# Mutations in a minibinder designed against a Gracilimonas Hpt domain

Target, an Hpt domain-containing protein from Gracilimonas: MGKIDLSYLENMSGGDNAMIVEMIELFLQETPLHLDNLKEADQNSQWNKVASEAHKIKPIMLYVGLSELNLVCKKIEDNAKGDQDPELSNELIKQLEAGYKDVSGDLETKIEELR

Starting design, a 94-residue minibinder: SEEELLETIKGFVEFALEFDDELFVKIIERNVGKHIEKIEKILGEESDDEEAAKKLKEILEILKEVQRIADNGTDKESIAKMKELLREILEIIQ

The predicted pose of the binder on its target:
């Protein structure tokens, strides 16, 4: 659990584990869908969609304490709105996906600890 | 304490407002009722902080309206109204 920080979810829930579990479950359901949309938009150079999908993932990463991945989401979004560098976009999206896969199991473990 | 609950509600409102409409609705549907219950419980107890209790009473009525809107449908206009109401909560809390 070294990278995950649930203090933001604890703060918004008043330490209510049931609320925290429900939010993590929602994030585990939604993040893969938005990652798939992000990869597809990137492959098709749909820069408005790249920005919007990265924008959707960004607060998820923040609220589970993954500050490095939150920053990656910001960079994806900023590139899509600015330089639209396709090599940078693809590299950042691969970094986001790999980083999320590394921690998604930790989030599932956290849910079981809070139950 | 009333002050701790105000900080929790502030955190919840800031959290919900970070998300796009689809996730915002899911967050509201899962959480607003729980915060309403917490406010009702603390207002039923004796209070040492009348200013915090007054703020919580105002917030309670706003959250009940948010819940009513969410229960009756979540079109774009309804979502905009719910977000506006949540911003009013932030002004109450400062």
């Amino acid at each position: 659990m070294g990278k995950i920080d649930l203090s933001y979810l604890e703060n918004m829930s008043g330490g209510d584990n049931a609320m925290i579990v429900e939010m993590i479950e929602l994030f585990l359901q939604e993040t893969p869908l938005h990652l798939d949309n992000l990869k597809e938009a990137d492959q098709n150079s749909q820069w408005n969609k790249v920005a919007s999908e990265a924008h959707k993932i960004k607060p998820i990463m923040l609220y589970v304490g993954l500050s490095e991945l939150n920053l990656v989401c910001k960079k994806i979004e900023d590139n899509a709105k600015g330089d639209q560098d396709p090599e940078l976009s693809n590299e950042l999206i691969k970094q986001l996906e790999a980083g999320y896969k590394d921690v998604s199991g930790d989030l599932e473990t956290k849910i079981e600890e809070l139950r | 304490s009333e002050e701790e609950l105000l900080e929790t509600i502030k955190g919840f409102v800031e959290f919900a407002l970070e998300f796009d409409d689809e996730l915002f609705v899911k967050i509201i549907e899962r959480n607003v009722g729980k915060h309403i219950e917490k406010i009702e419980k603390i207002l039923g107890e004796e209070s040492d902080d009348e200013e915090a209790a007054k703020k919580l009473k105002e917030i309670l009525e706003i959250l009940k309206e948010v819940q009513r809107i969410a229960d009756n449908g979540t079109d774009k206009e309804s979502i905009a109204k719910m977000k506006e109401l949540l911003r009013e909560i932030l002004e109450i809390i400062q």

The site is a largely helical surface of the target, where L9, M12, M19, M23, L26, F27, P59, I60 and Y63 form a nonpolar patch bordered by the charged D16, E22, E30 and K56. The binder meets it with its first two helices and the loop between them. All structures and binding outcomes described here are computed, and none has been measured.

Each variant is built on and compared with the running best, initially the starting design. Mutations always refer to the binder.

## T8V/F15M/R30K/E91K

T8V/F15M/R30K/E91K ranks about level with the starting design, which is retained. Binder V8 lies against target S13 and G14, as threonine did. Methionine at 15 keeps target M12, M23 and Y63 but loses L9 and F27. Position 30 shifts from target M23 to L26, and position 91 stays off the interface. Individual effects may be small or may cancel.

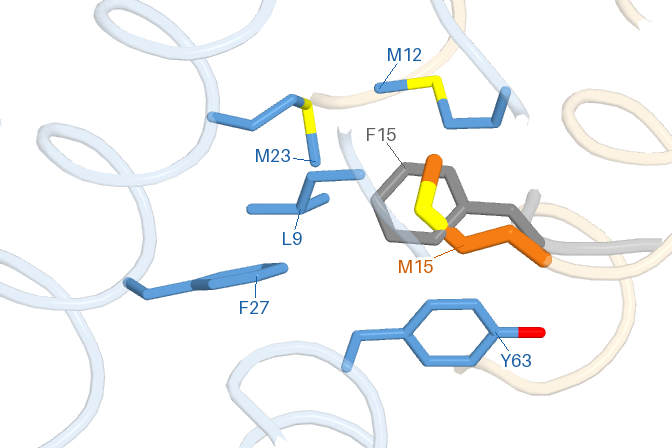
F15M beside target L9, M12, M23, F27 and Y63, with the old side chain gray, the new one orange and target residues blue. Only one of the repeated predictions is pictured each time, with dashes for its possible hydrogen bonds; the text goes by what most predictions agree on, which may be fewer bonds.

## N31L

N31L is predicted to bind better and becomes the running best. The asparagine in helix 2 met only target M19, whereas leucine nestles among M12, M19 and M23. A hydrocarbon side chain probably suits this methionine cluster better than an amide, which is costly to bury without hydrogen-bond partners. Nearby, binder R30 replaces K34 as the salt-bridge partner of target E22, and binder K38 loses its hydrogen bond to the target S13 backbone.

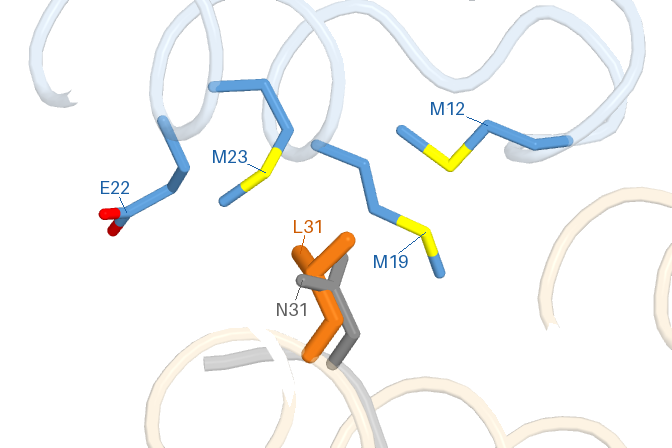
N31L with target M12, M19, E22 and M23.

## R30K

R30K leaves predicted binding essentially unchanged and is not kept. Lysine still touches target M23 but gives up the arginine's contact with L26 and salt bridge to E22. Binder K34 takes over that bridge, which may compensate.

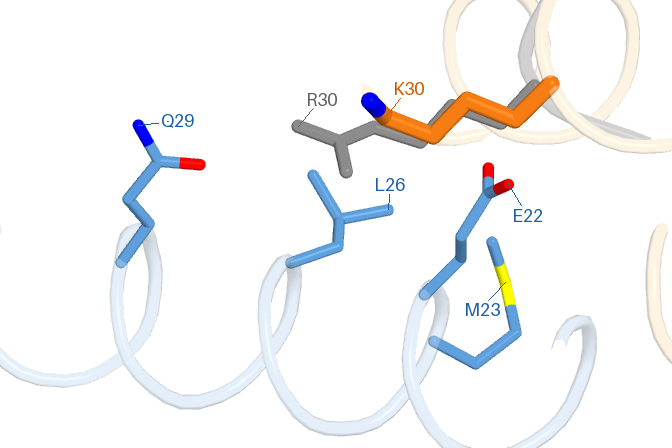
R30K with target E22, M23, L26 and Q29.

## E4Y/L5Y/T8V/L23M

E4Y/L5Y/T8V/L23M is expected to be a stronger binder and is carried forward on top of N31L. At the start of helix 2, leucine 23 touched only target E30, while the longer, flexible methionine also reaches L26, F27 and I60. In helix 1, binder Y4 gains contact with target G14, Y5 grazes M19, and V8 stays against S13 and G14. Added nonpolar contact plausibly explains the gain, but no single mutation can be credited.

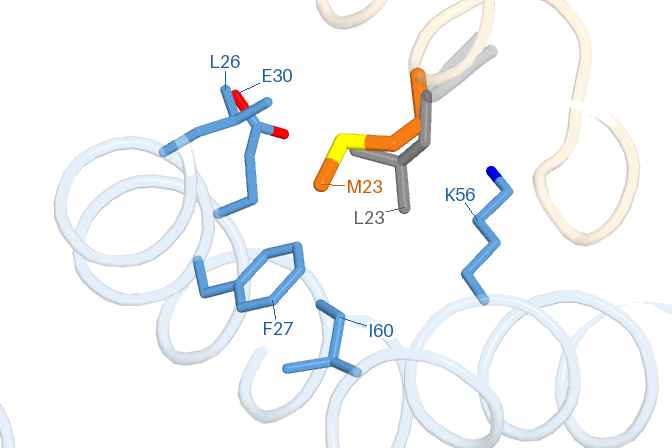
L23M with target L26, F27, E30, K56 and I60.

## E18S/I27V/E29Q/E77A

E18S/I27V/E29Q/E77A ranks much like the running best, which stands. Binder S18 forms a hydrogen bond to target Y63, a residue the glutamate only brushed. Valine at 27 preserves the isoleucine's contact with target M23, and positions 29 and 77 do not engage the target. The new hydrogen bond brings no evident net benefit in this combination.

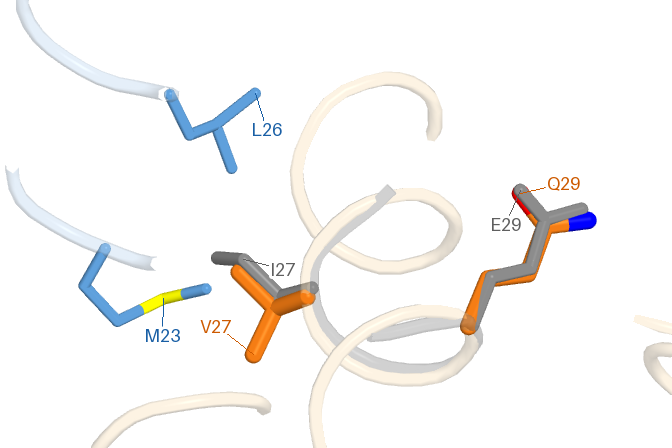
I27V and E29Q with target M23 and L26.

## E14K

E14K is expected neither to help nor to hurt, and is set aside. Both side chains merely skim target Y63 from helix 1, so reversing the charge probably has little to act on.

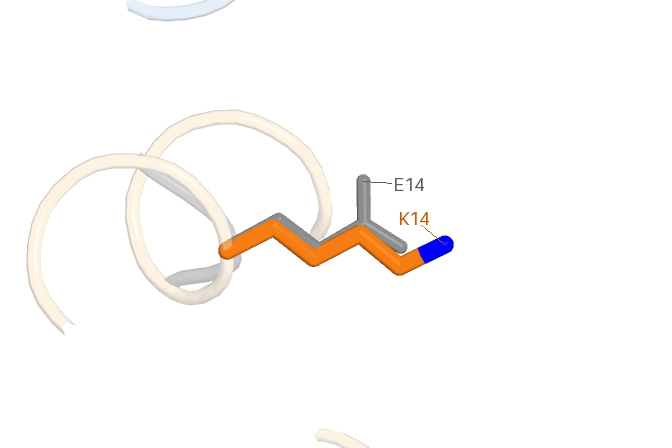
E14K, with no target residue near enough to draw.

## I93T

With I93T, predicted binding stays about the same, and the running best is retained. This helix 4 position makes no lasting contact with the target as either isoleucine or threonine.

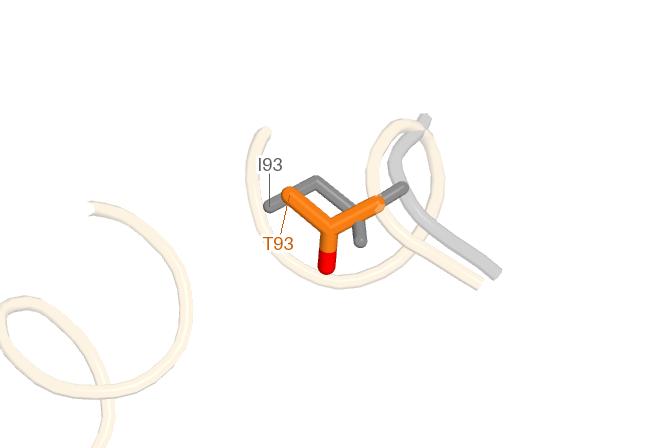
I93T, with no target residue close enough to show.

## M23K

M23K is predicted to bind far worse and is discarded. Lysine forms a salt bridge with target E30 and touches H34, but abandons L26, F27 and I60. Binder F15 and F19 also lose target F27, and F15 loses L9, although F19 gains I60. The charged group appears to favor the polar rim, and its salt bridge seems a poor exchange for the nonpolar packing lost.

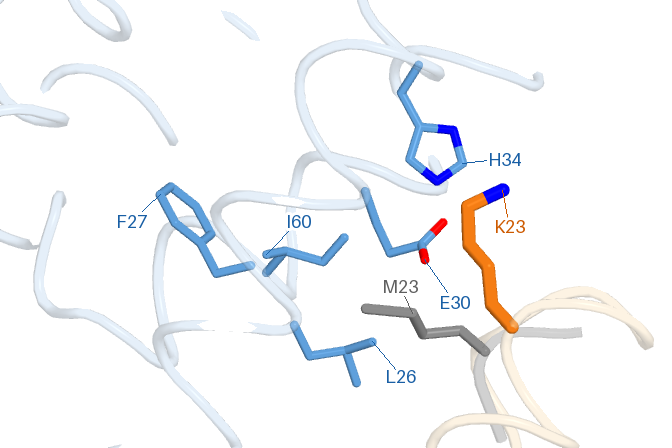
M23K with target L26, F27, E30, H34 and I60.

## F19L

F19L is expected to be a much weaker binder and is not adopted. From the loop between the first two helices, phenylalanine contacts target F27 and P59, whereas leucine reaches only P59. Binder F15 and M23 lose target F27 too, and F15 loses L9. New contacts from binder V8 and I27 do not make up for this. Because leucine is also hydrophobic, the ring's size and shape are probably what hold this cluster together.

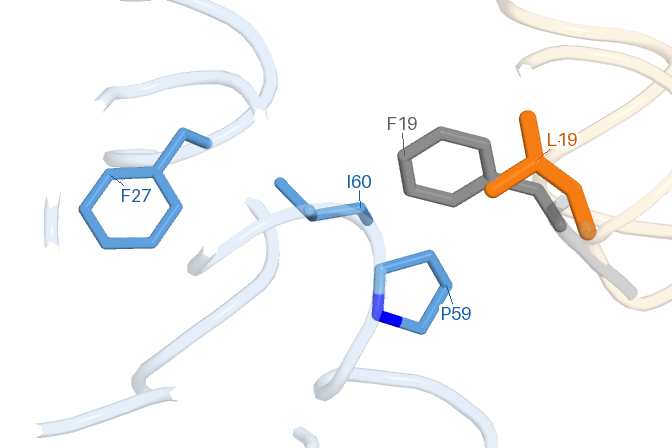
F19L with target F27, P59 and I60.

## R30K in the new background

R30K, now made alongside the tyrosines, V8 and M23, ranks about even with the running best and is not kept. Lysine here preserves both the salt bridge to target E22 and the contact with target M23, losing only L26. Either basic residue appears adequate.

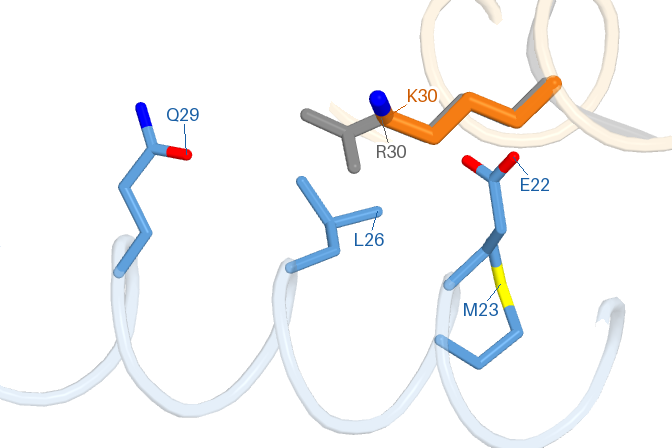
R30K in this background, with target E22, M23, L26 and Q29.

## D20E

D20E makes no appreciable difference to predicted binding, so aspartate stays. In the binder's loop, aspartate forms a salt bridge with target K56, while the longer glutamate instead rests against H55 and hydrogen-bonds to it. One polar contact seems to substitute for the other.

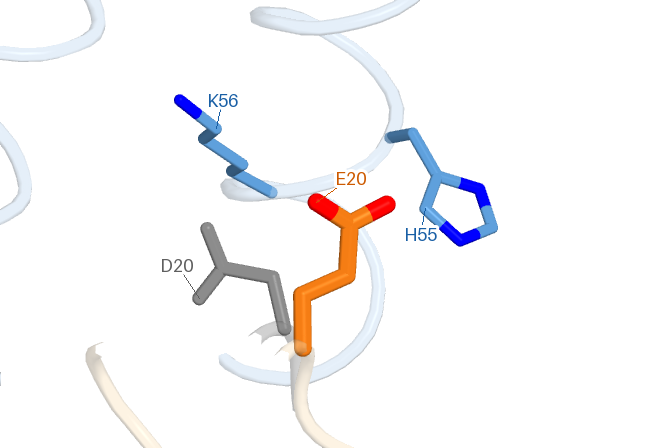
D20E with target H55 and K56.

## E61A

E61A ranks on a par with the running best and is dropped. Neither side chain at this helix 3 position engages the target, consistent with the neutral result.

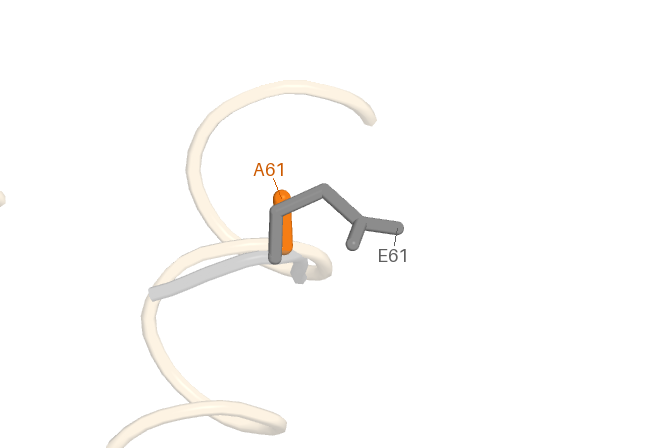
E61A, with no target residue within drawing range.

## K34Y

K34Y is predicted to bind about as well as the running best, which remains in place. Lysine in helix 2 touches target M19, and tyrosine extends this to A18 and E22. Binder E18 also settles against target Y63. The contacts do not explain why the broader coverage brings no gain.

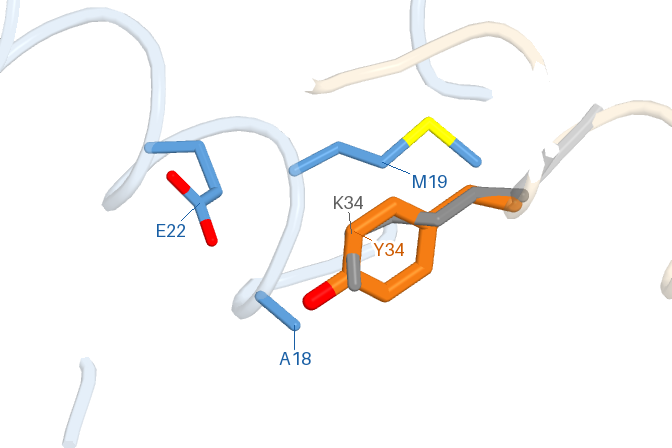
K34Y with target A18, M19 and E22.

## K38H

The predicted effect of K38H is negligible, and lysine is retained. Histidine replaces the salt bridge to target D16 with a hydrogen bond and loses contact with M19. This edge of the interface apparently does not require a full positive charge.

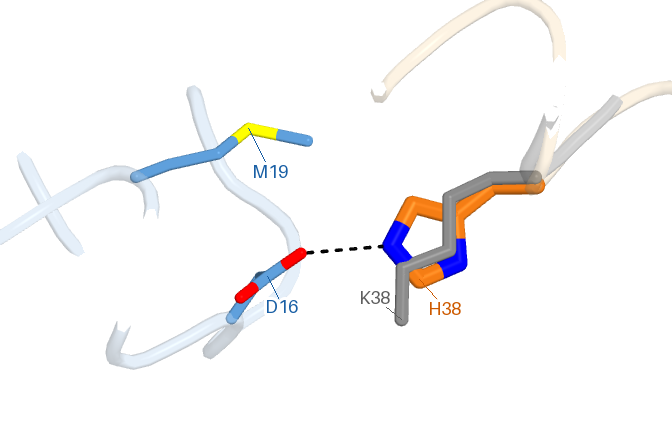
K38H with target D16 and M19.

## E18D/K26F/I27R/H35F

E18D/K26F/I27R/H35F ranks far worse and is rejected. The variant cannot be placed reliably on the target, so only the old contacts are informative. Binder K26 lay against target L26 and paired with E30, I27 touched target M23, and H35 contacted M19 and hydrogen-bonded to the M12 backbone. Binder E18 only grazed target P59 and Y63. Lost polar bonds or an arginine facing the nonpolar patch could be responsible, but the cause is unresolved.

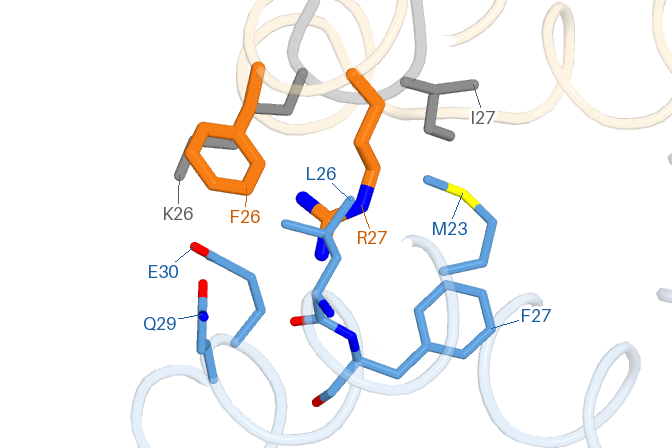
I27R and K26F, overlaid on the earlier design's pose, with target M23, L26, F27, Q29 and E30.

## M23Q/K26R/I27L/L31F

M23Q/K26R/I27L/L31F is expected to hurt binding and is not carried forward. Glutamine at 23 leaves target L26, F27, E30 and I60 to hydrogen-bond with the K56 backbone. Binder R26 keeps the salt bridge to target E30 but loses L26, and binder L27 only brushes L26 in place of the contact with target M23. Phenylalanine at 31 trades target M12 for E22, and binder F15 loses target L9 and M23. A polar residue leaving the patch echoes M23K, although any of these mutations may contribute.

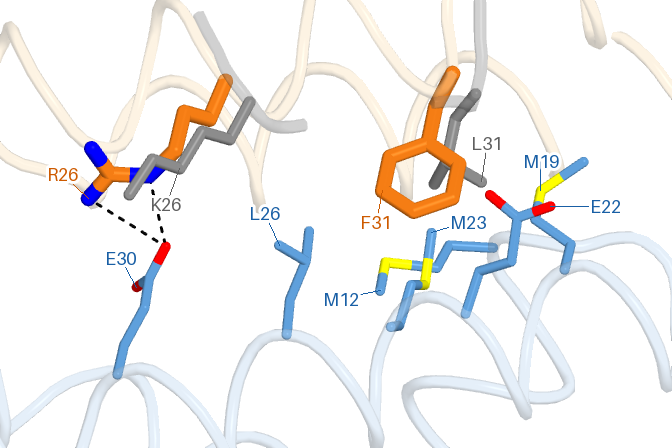
L31F and K26R with target M12, M19, E22, M23, L26 and E30.

## G11D/E14K/D20E/K38A

G11D/E14K/D20E/K38A is expected to be neither a stronger nor a weaker binder, and the running best stands. Binder D11 contacts target N11 and M12, where glycine hardly reached M12, and K14 still skims Y63. Binder E20 touches target H55 and K56 without a salt bridge, while A38 gives up D16 and M19. The lost salt bridges may contribute little, or the new contacts may offset them.

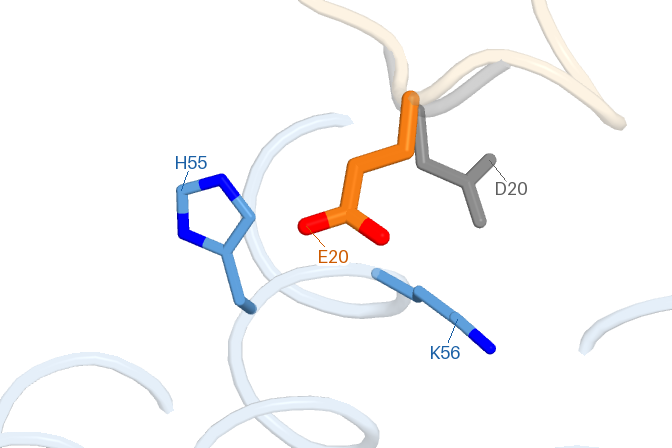
D20E with target H55 and K56.

## R30Q

R30Q ranks about the same as the running best and is not adopted. Glutamine keeps contact with target M23 but loses L26 and the salt bridge to E22, which binder K34 again picks up. Position 30 therefore seems not to need a charge, at least with this lysine nearby.

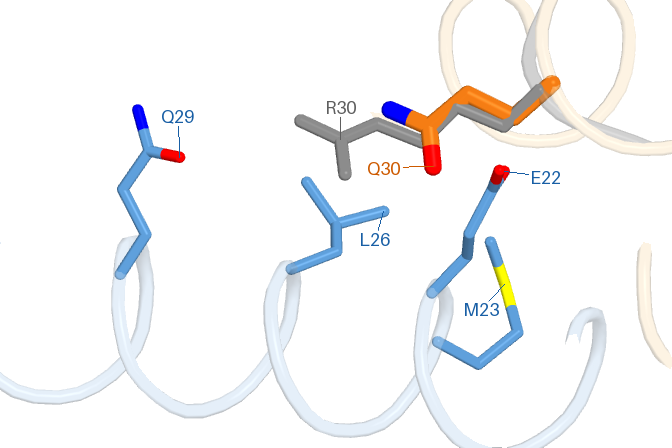
R30Q with target E22, M23, L26 and Q29.

## Final design

The best design overall combines N31L with E4Y/L5Y/T8V/L23M. It is predicted to bind far better than the starting design, and its interface is modelled with confidence.

Final sequence: SEEYYLEVIKGFVEFALEFDDEMFVKIIERLVGKHIEKIEKILGEESDDEEAAKKLKEILEILKEVQRIADNGTDKESIAKMKELLREILEIIQ

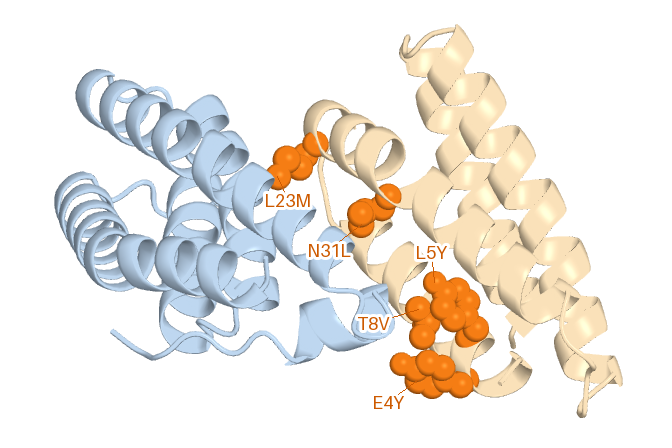
The final complex, with the target pale blue, the binder pale orange and side chains that differ from the start as orange spheres.

## What the predictions favor

The predictions favor close nonpolar packing at binder positions 19, 23 and 31. They prefer phenylalanine to leucine at 19, against target F27 and P59. At 23 they favor methionine, reaching target L26, F27 and I60, and at 31 leucine, among target M12, M19 and M23. Binder F12, F15 and I27 complete this surface, although methionine at 15 and valine at 27 are tolerated in combined variants. Y4, Y5 and V8 belong to a favorable set, but their separate value is unknown.

The polar rim is more permissive. Binder positions 20, 30, 34 and 38 accept substitutions with little predicted effect, as do the peripheral 14 and the noncontacting 61 and 93. Binder K26 and H35 are best retained as a precaution, since neither was changed alone.

The predictions argue against shrinking the ring at 19, placing a charge (and probably any polar group) at 23, and trading packing around target F27 for a salt bridge at the edge.